Side-chain swaps in a nanobody against a DUF2642 domain-containing protein

How does a binder grip a surface where oily and polar groups sit side by side? On this DUF2642 domain-containing protein, the site spans strands and loops that mix hydrophobic side chains with hydroxyls, amides and charges. Covering the oily parts is generally favorable, but polar groups buried along the way need partners to replace the water they lose.

Target sequence: MYQQHPSQVSPAQINPSQVQTVSLVDPYVVEALRRLIGCYVCFETTRGRIVGTIIDVKPDHVLLQTHKHQVCVRIAEIVWTMPL

Starting nanobody (VHH): EVQLVESGGGLVQPGGSLRLSCAASGRALSDYWNAWYRQAPGKGRELVAGINVDGGTYYADSVKGRFTISRDNAKNTLYLQMNSLRPEDTAVYYCVAQYLGDEDYPYTPRSGQKYWGQGTLVTVSS

Predicted structure:
Amino acid sequence: MYQQHPSQVSPAQINPSQVQTVSLVDPYVVEALRRLIGCYVCFETTRGRIVGTIIDVKPDHVLLQTHKHQVCVRIAEIVWTMPL
Amino acid sequence: EVQLVESGGGLVQPGGSLRLSCAASGRALSDYWNAWYRQAPGKGRELVAGINVDGGTYYADSVKGRFTISRDNAKNTLYLQMNSLRPEDTAVYYCVAQYLGDEDYPYTPRSGQKYWGQGTLVTVSS
Repeated sequence: MYQQHPSQVSPAQINPSQVQTVSLVDPYVVEALRRLIGCYVCFETTRGRIVGTIIDVKPDHVLLQTHKHQVCVRIAEIVWTMPL
Repeated sequence: EVQLVESGGGLVQPGGSLRLSCAASGRALSDYWNAWYRQAPGKGRELVAGINVDGGTYYADSVKGRFTISRDNAKNTLYLQMNSLRPEDTAVYYCVAQYLGDEDYPYTPRSGQKYWGQGTLVTVSS
């Protein structure tokens, strides 16, 4: 955090484009899940079990089709995956 | 047991349109999650679009805004309207019906079963 003279410090001097986000992505987990696209699976998550078909995998989440819903499951919350 | 037959494929110029049809028999498509997959030469099958039992839809990023999935329950037919076609859309397109089990009883023998059509070829070229 910069501290400058009051005449030099303004909202425009704080440049949001210099802020970088760091994403915790395990490419081996993502690749393993991508190979299961189209498969009916059980996820054990940190908040409970969910079952459905994997329809898409992004670096941070899986899109899971259940009987009535499309569910966004955060990969970080998946403990294990069981193909059914 | 549901049986699926695709039709409507063919040769089309870039920027053109085609409508694929998938006629189902044996069971109602509305009992299943329905989808279109495609397989380009030398590549694996990829999910293109899906439609749930309640009508909710999914589209792959590569086709969103250009393709529309729909289902006519009275005709027991699944459709894929493909607009603004590109050479990269060239593939064999497959109709799929997938039985999704009860969320409380996910381990039945029928849960997750997929039924595939034979495919219809779409070629997009000049």

All structures and changes in binding described here come from computation, not measurement. Each variant is built on the best design so far and compared with it. Swaps are always in the binder, and numbering runs sequentially along each chain rather than following an antibody scheme.

1. Q: Binder P106, in the CDR3 loop, rests against target V51. What does P106D do? A: It is expected to reduce affinity, and no reliable bound pose emerges. A likely reason is that aspartate puts a charge beside a hydrophobic valine while removing proline's restraint on the loop.

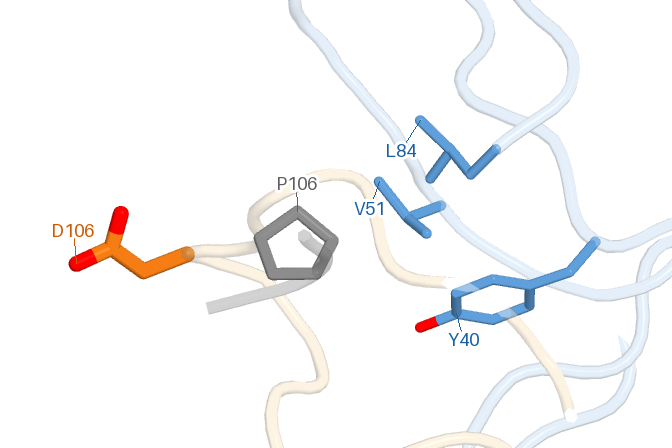
P106D near target Y40, V51 and L84, with the old side chain gray, the new one orange and target residues blue. Only one of the repeated predictions is pictured each time, with dashes for its possible hydrogen bonds; only those that persist from model to model count as bonds in the text.

2. Q: What about V53Y in CDR2 with Y107M, G112P and K114Y in CDR3? V53 and G112 graze target H67 and Y40, respectively, Y107 contacts target L84, and K114 hydrogen-bonds to the target's G38 backbone. A: The variant underperforms in silico. Its placement is uncertain, and although losing the lysine's bond may matter, no single swap can be blamed.

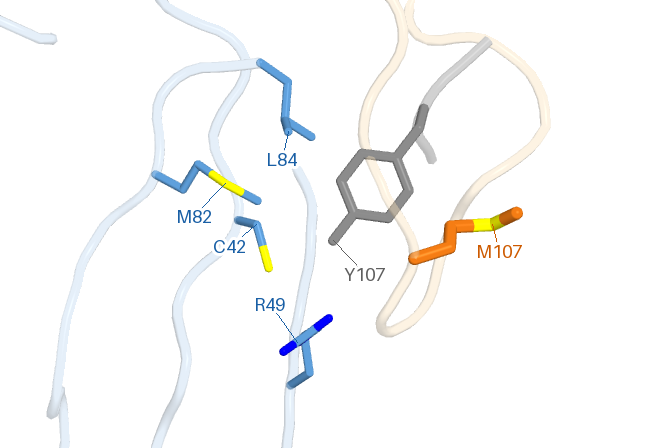
Y107M overlaid on the earlier pose, with target C42, R49, M82 and L84.

3. Q: Y58 in CDR2 lies against target I55, D56 and L63 and hydrogen-bonds to that aspartate. How does Y58L fare? A: The swap is expected to hurt, and it leaves the binding geometry unresolved. Leucine is hydrophobic but lacks tyrosine's broad ring and hydroxyl, a pairing that probably suits this partly oily, partly charged patch.

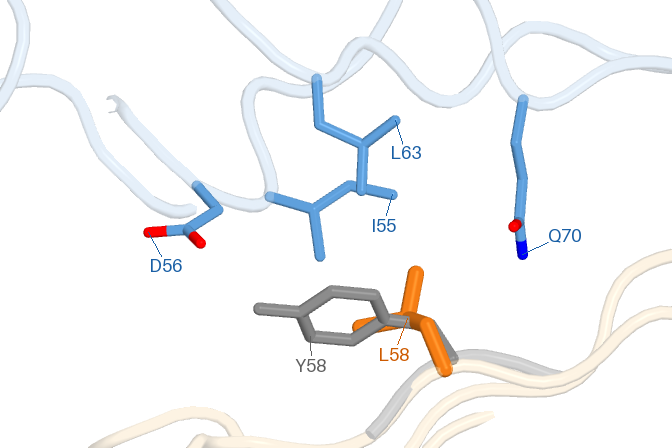
Y58L beside target I55, D56, L63 and Q70.

4. Q: L100 in CDR3 nestles among target Y40, Q65 and H67. What follows from L100G? A: It is expected to reduce affinity. There is no dependable pose to inspect, but glycine presumably leaves the leucine's space empty and makes the loop more flexible, raising the cost of holding it in place.

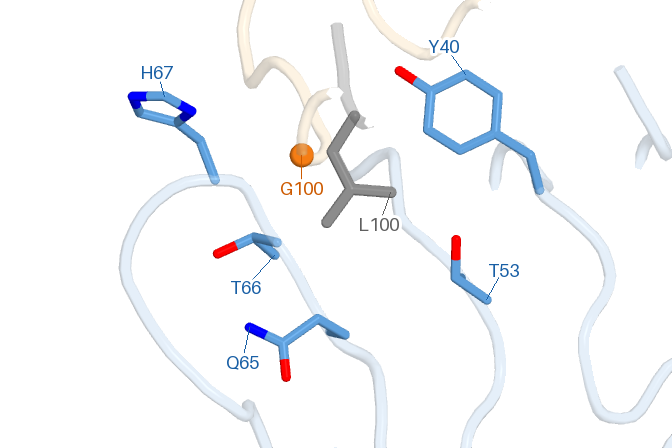
L100G among target Y40, T53, Q65, T66 and H67.

5. Q: How do V53H, Y58S, Q98L and G112W work together? V53 and G112 only brush the target, Y58 covers its I55, D56 and L63, and Q98 in CDR3 hydrogen-bonds to its T53. A: The set underperforms in silico, so the starting design stays. No clear pose results. Serine gives up the aromatic surface and leucine cannot make a side-chain hydrogen bond, either of which could contribute.

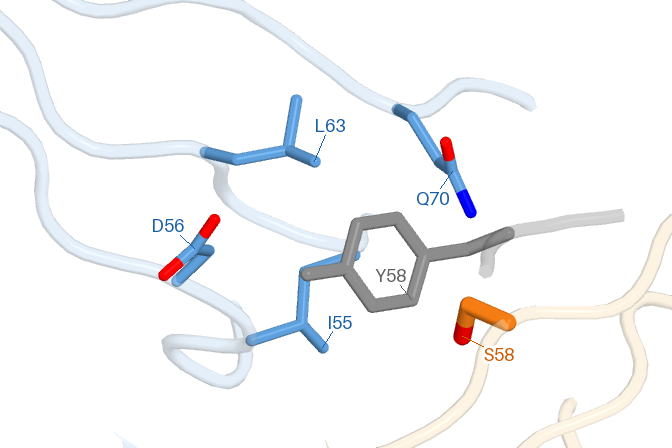
Y58S with target I55, D56, L63 and Q70.

6. Q: G101 in CDR3 hydrogen-bonds through its backbone to target Y40. What happens with G101P? A: This swap is expected to enhance affinity greatly, and it is carried forward. Proline sits against target Y40 and V51 and forms a backbone-to-backbone hydrogen bond with target H67. Binder V53 gains contact with target K68, and binder L100 with target T66, while binder N52, Y107 and S111 lose interactions. The ring probably adds useful hydrophobic surface and stiffens the loop in a shape that fits.

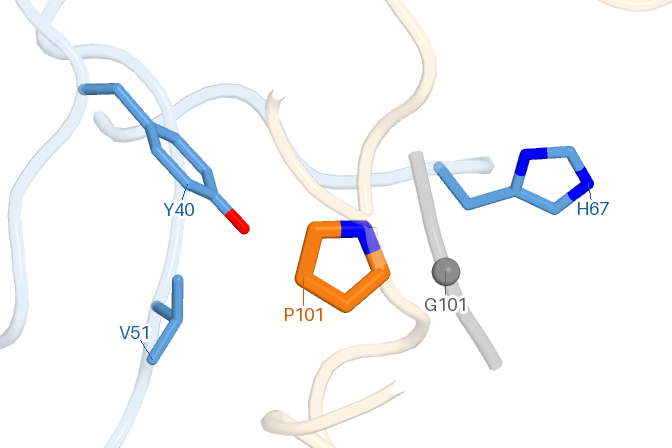
G101P next to target Y40, V51 and H67.

7. Q: What is the effect of L100F, P101R, Y107L and S111F, all in CDR3? L100 touches target Y40, Q65 and T66, and P101 meets target Y40, V51 and H67. Y107 and S111 skim target R49 and Y40, respectively. A: The combination is expected to hurt badly, with no trustworthy pose. Larger side chains may crowd target Y40 just as the loop loses its proline.

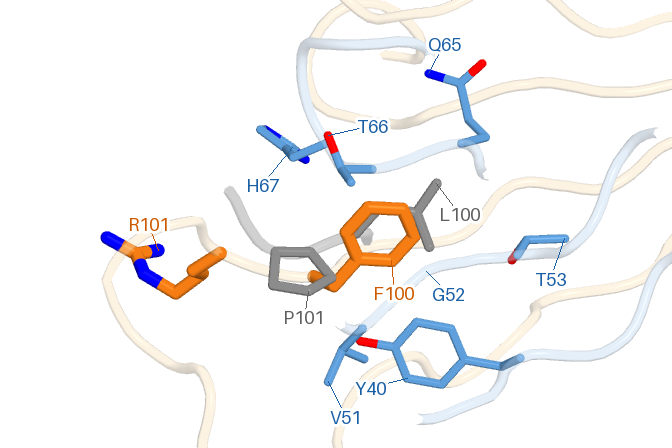
L100F and P101R around target Y40, V51, Q65 and H67.

8. Q: What comes of W33F in CDR1 plus D102S, E103D and R110D in CDR3? W33 contacts target T53, I55 and Q65, and D102 contacts target H67. E103 touches target I50 and H69 and hydrogen-bonds to target T66 and H69, while R110 has no lasting partner. A: The variant underperforms in silico. F33 keeps target I55 and Q65, S102 hardly reaches target H67, and D103 bonds to target T66 and the H67 backbone. Despite new contacts elsewhere, binder Y37 and Y58 lose hydrogen bonds to the target backbone, which may be part of the cost.

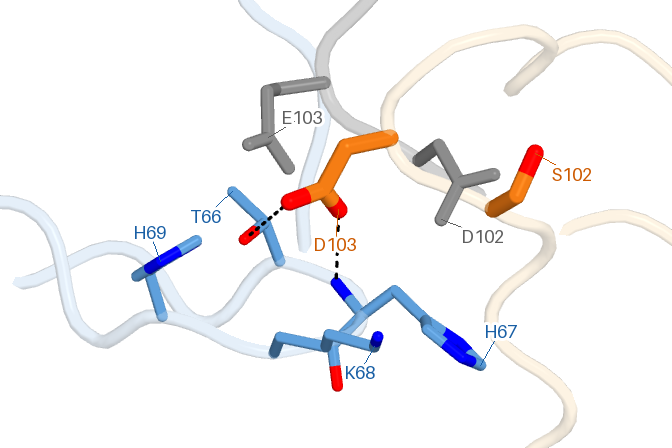
E103D and D102S beside target T66, H67, K68 and H69.

9. Q: How does the design respond to W33T, Y58M, E103W and S111L? W33 and Y58 both lean on target I55, E103 bonds to target T66 and H69, and S111 lightly touches target Y40. A: These swaps are expected to reduce affinity sharply. The binder cannot be placed with confidence. Removing both aromatic rings around target I55 is a plausible cause, though the other swaps may contribute.

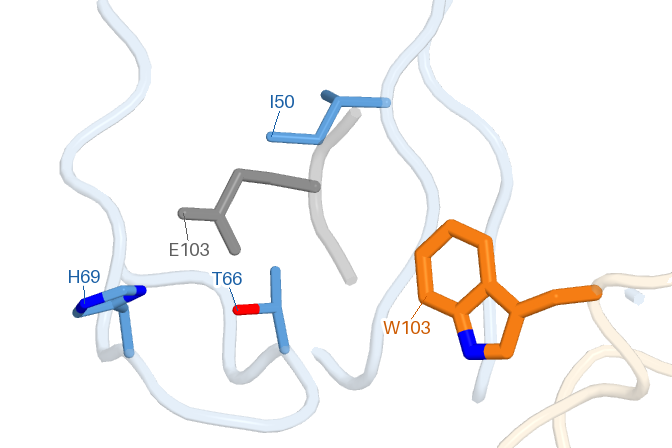
E103W overlaid on the earlier pose, with target I50, T66 and H69.

10. Q: Binder D102 rests on target H67. What does D102S do alone? A: It is expected to leave affinity about the same, and it is not kept. Serine makes only glancing contact with the histidine, suggesting that the aspartate's charge and packing add little here.

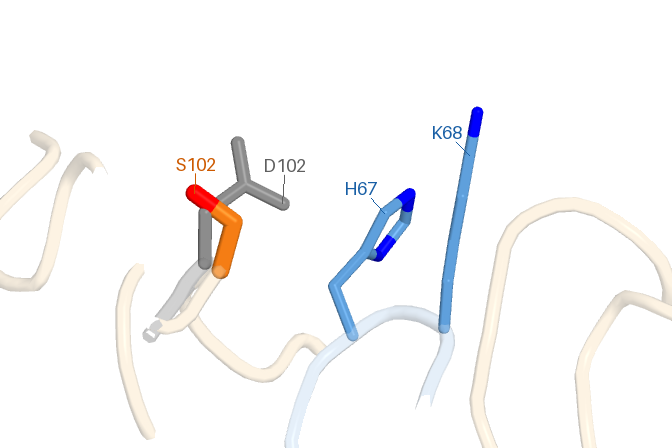
D102S near target H67 and K68.

11. Q: What if D102S joins D54A in CDR2 and E103H and Y107P in CDR3? D102 contacts target H67, D54 and Y107 graze target K68 and R49, respectively, and E103 bonds to target T66 and H69. A: This variant outperforms in silico and becomes the best design so far. A54, S102 and P107 settle against target K68, H67 and L84, in that order, while H103 has no stable contact. Binder N52, Q98 and Y105 gain packing, and binder W33 and Y37 lose contacts. A better overall fit may outweigh the lost hydrogen bonds, but the credit belongs to the group.

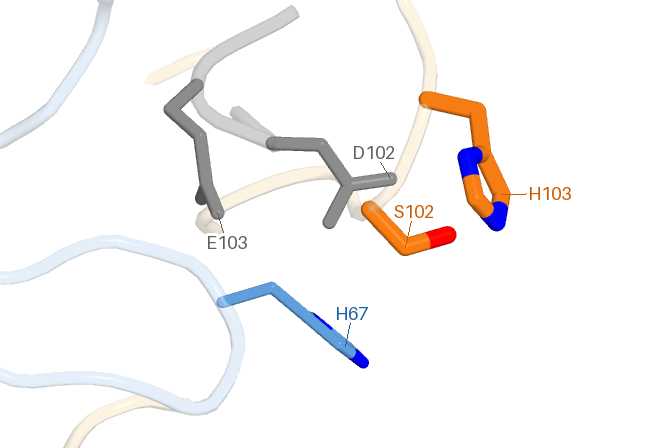
E103H and D102S with target H67.

12. Q: Binder W33 now touches target I55 and Q65 and hydrogen-bonds to the latter. How does W33F fare by itself? A: It is expected to help, and it is kept. Phenylalanine retains both packing partners without the bond, and binder framework residue L47 gains contact with target I37. The smaller ring may let the surfaces seat better. Variant 8 includes the same swap, so its companions or its different background probably explain that result.

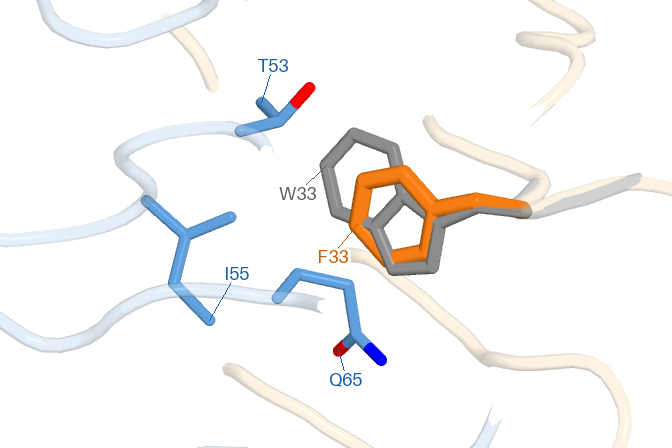
W33F against target T53, I55 and Q65.

13. Q: What about F33P with the CDR2 swaps N52F, G56L and T57A? F33 contacts target I55 and shares target Q65 with binder N52. G56 brushes target Q70, to which the binder's T57 backbone hydrogen-bonds. A: The variant underperforms in silico by a wide margin and has no convincing pose. Proline removes the aromatic face and may distort CDR1, while the bulkier CDR2 residues could crowd the target.

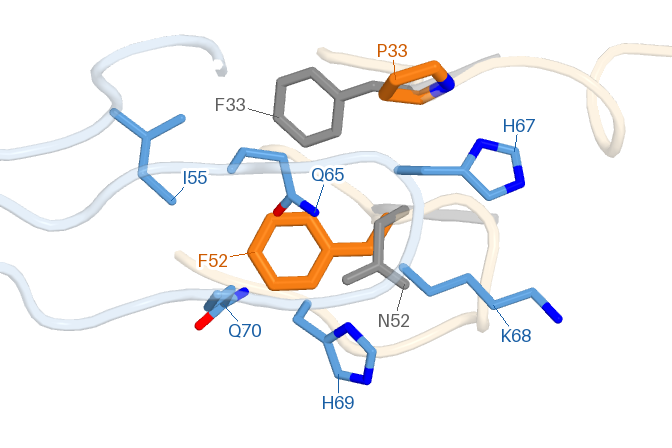
N52F and F33P overlaid on the earlier pose, near target I55, Q65, H67 and Q70.

14. Q: Binder S102 lies against target H67. What does S102P change? A: The two designs perform about equally in silico, so serine stays. Proline touches the same histidine. Together with variant 10, this suggests a tolerant position where extra rigidity buys little.

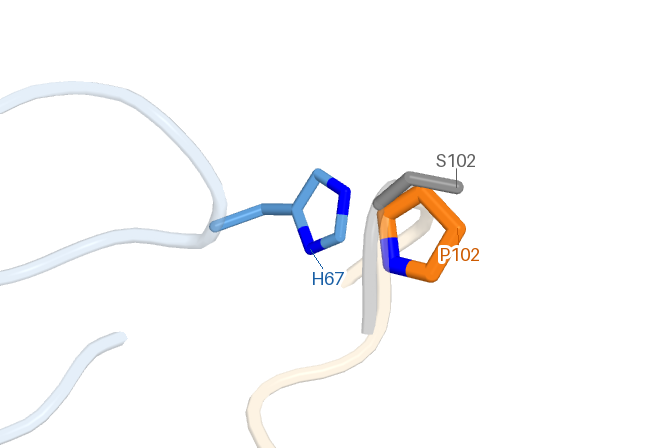
S102P beside target H67.

15. Q: Binder Q98 both touches and hydrogen-bonds to target T53. What is the effect of Q98S? A: It is expected to reduce affinity substantially. Serine makes no persistent contact with the target. Although it can form hydrogen bonds, it is probably too short to span the distance that glutamine covers.

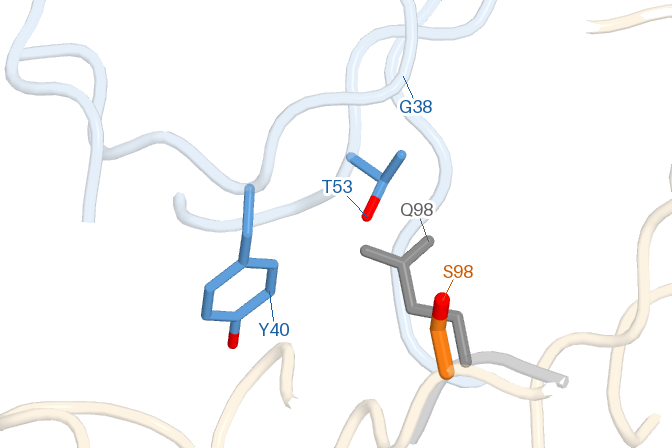
Q98S with target G38, Y40 and T53.

16. Q: Binder S111 sits against target Y40. How does S111F compare? A: It is expected to hurt considerably. Phenylalanine still meets that tyrosine, and binder L100 even gains contact with target T53, so the contacts do not explain the result.

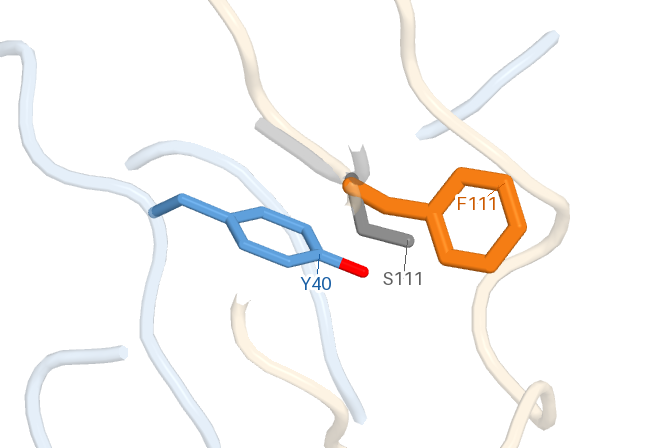
S111F next to target Y40.

17. Q: Binder P107 rests on target L84. What happens with P107W? A: In silico, the variant underperforms severely. Tryptophan holds no consistent contact with the target despite its size. It may not fit where the compact proline sits, or the loop may need proline's bend to reach that leucine.

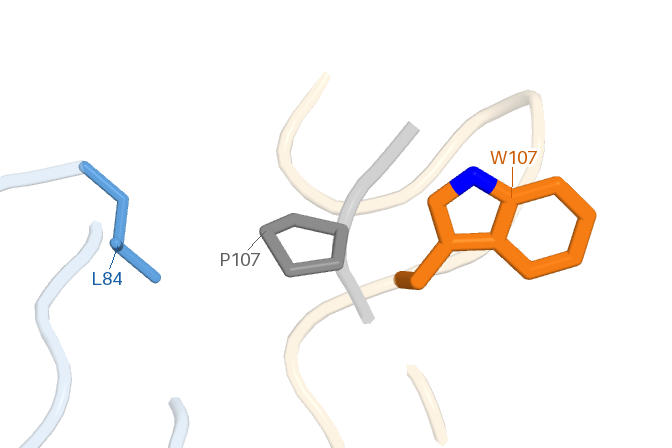
P107W near target L84.

The best design overall is variant 12, which carries W33F, D54A, G101P, D102S, E103H and Y107P. It far outperforms the start in silico, and its interface is predicted with confidence.

Final sequence: EVQLVESGGGLVQPGGSLRLSCAASGRALSDYFNAWYRQAPGKGRELVAGINVAGGTYYADSVKGRFTISRDNAKNTLYLQMNSLRPEDTAVYYCVAQYLPSHDYPPTPRSGQKYWGQGTLVTVSS

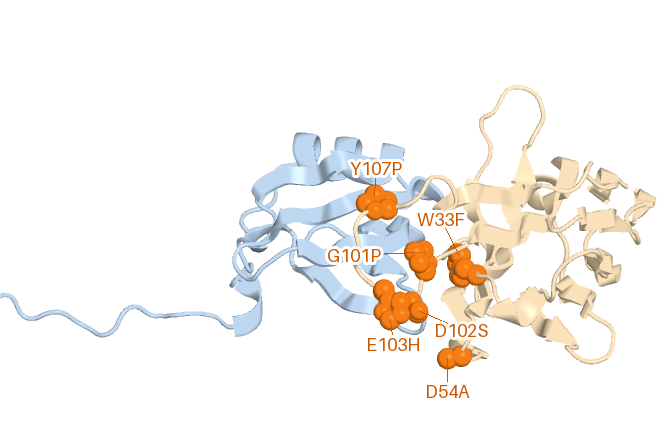
The final complex, with the target pale blue, the binder pale orange and side chains that differ from the start as orange spheres.

What does this target want from a binder? Around target I55, the predictions favor two aromatic binder residues: phenylalanine at 33, and tyrosine at 58, which also hydrogen-bonds to target D56. They favor glutamine's polar reach from binder position 98 to target T53, and leucine at 100 against target Y40, Q65 and T66. In the final model, binder D61 also forms a salt bridge with target K58, and binder K114 bonds to the target's G38 backbone, though neither is tested alone.

In CDR3, the predictions strongly prefer proline to glycine at 101, perhaps for loop shape, since it is not among the final model's main contacts. Compact A54 and P107 suit the modelled fit against target K68 and L84, although they arrive as part of a group. Binder position 102 accepts aspartate, serine or proline.

The predictions argue against shortening binder Q98 or L100, removing the ring at 58, placing aspartate at 106, or introducing tryptophan at 107 or phenylalanine at 111. They favor side chains long enough to reach their partners, and give no consistent reward for extra bulk.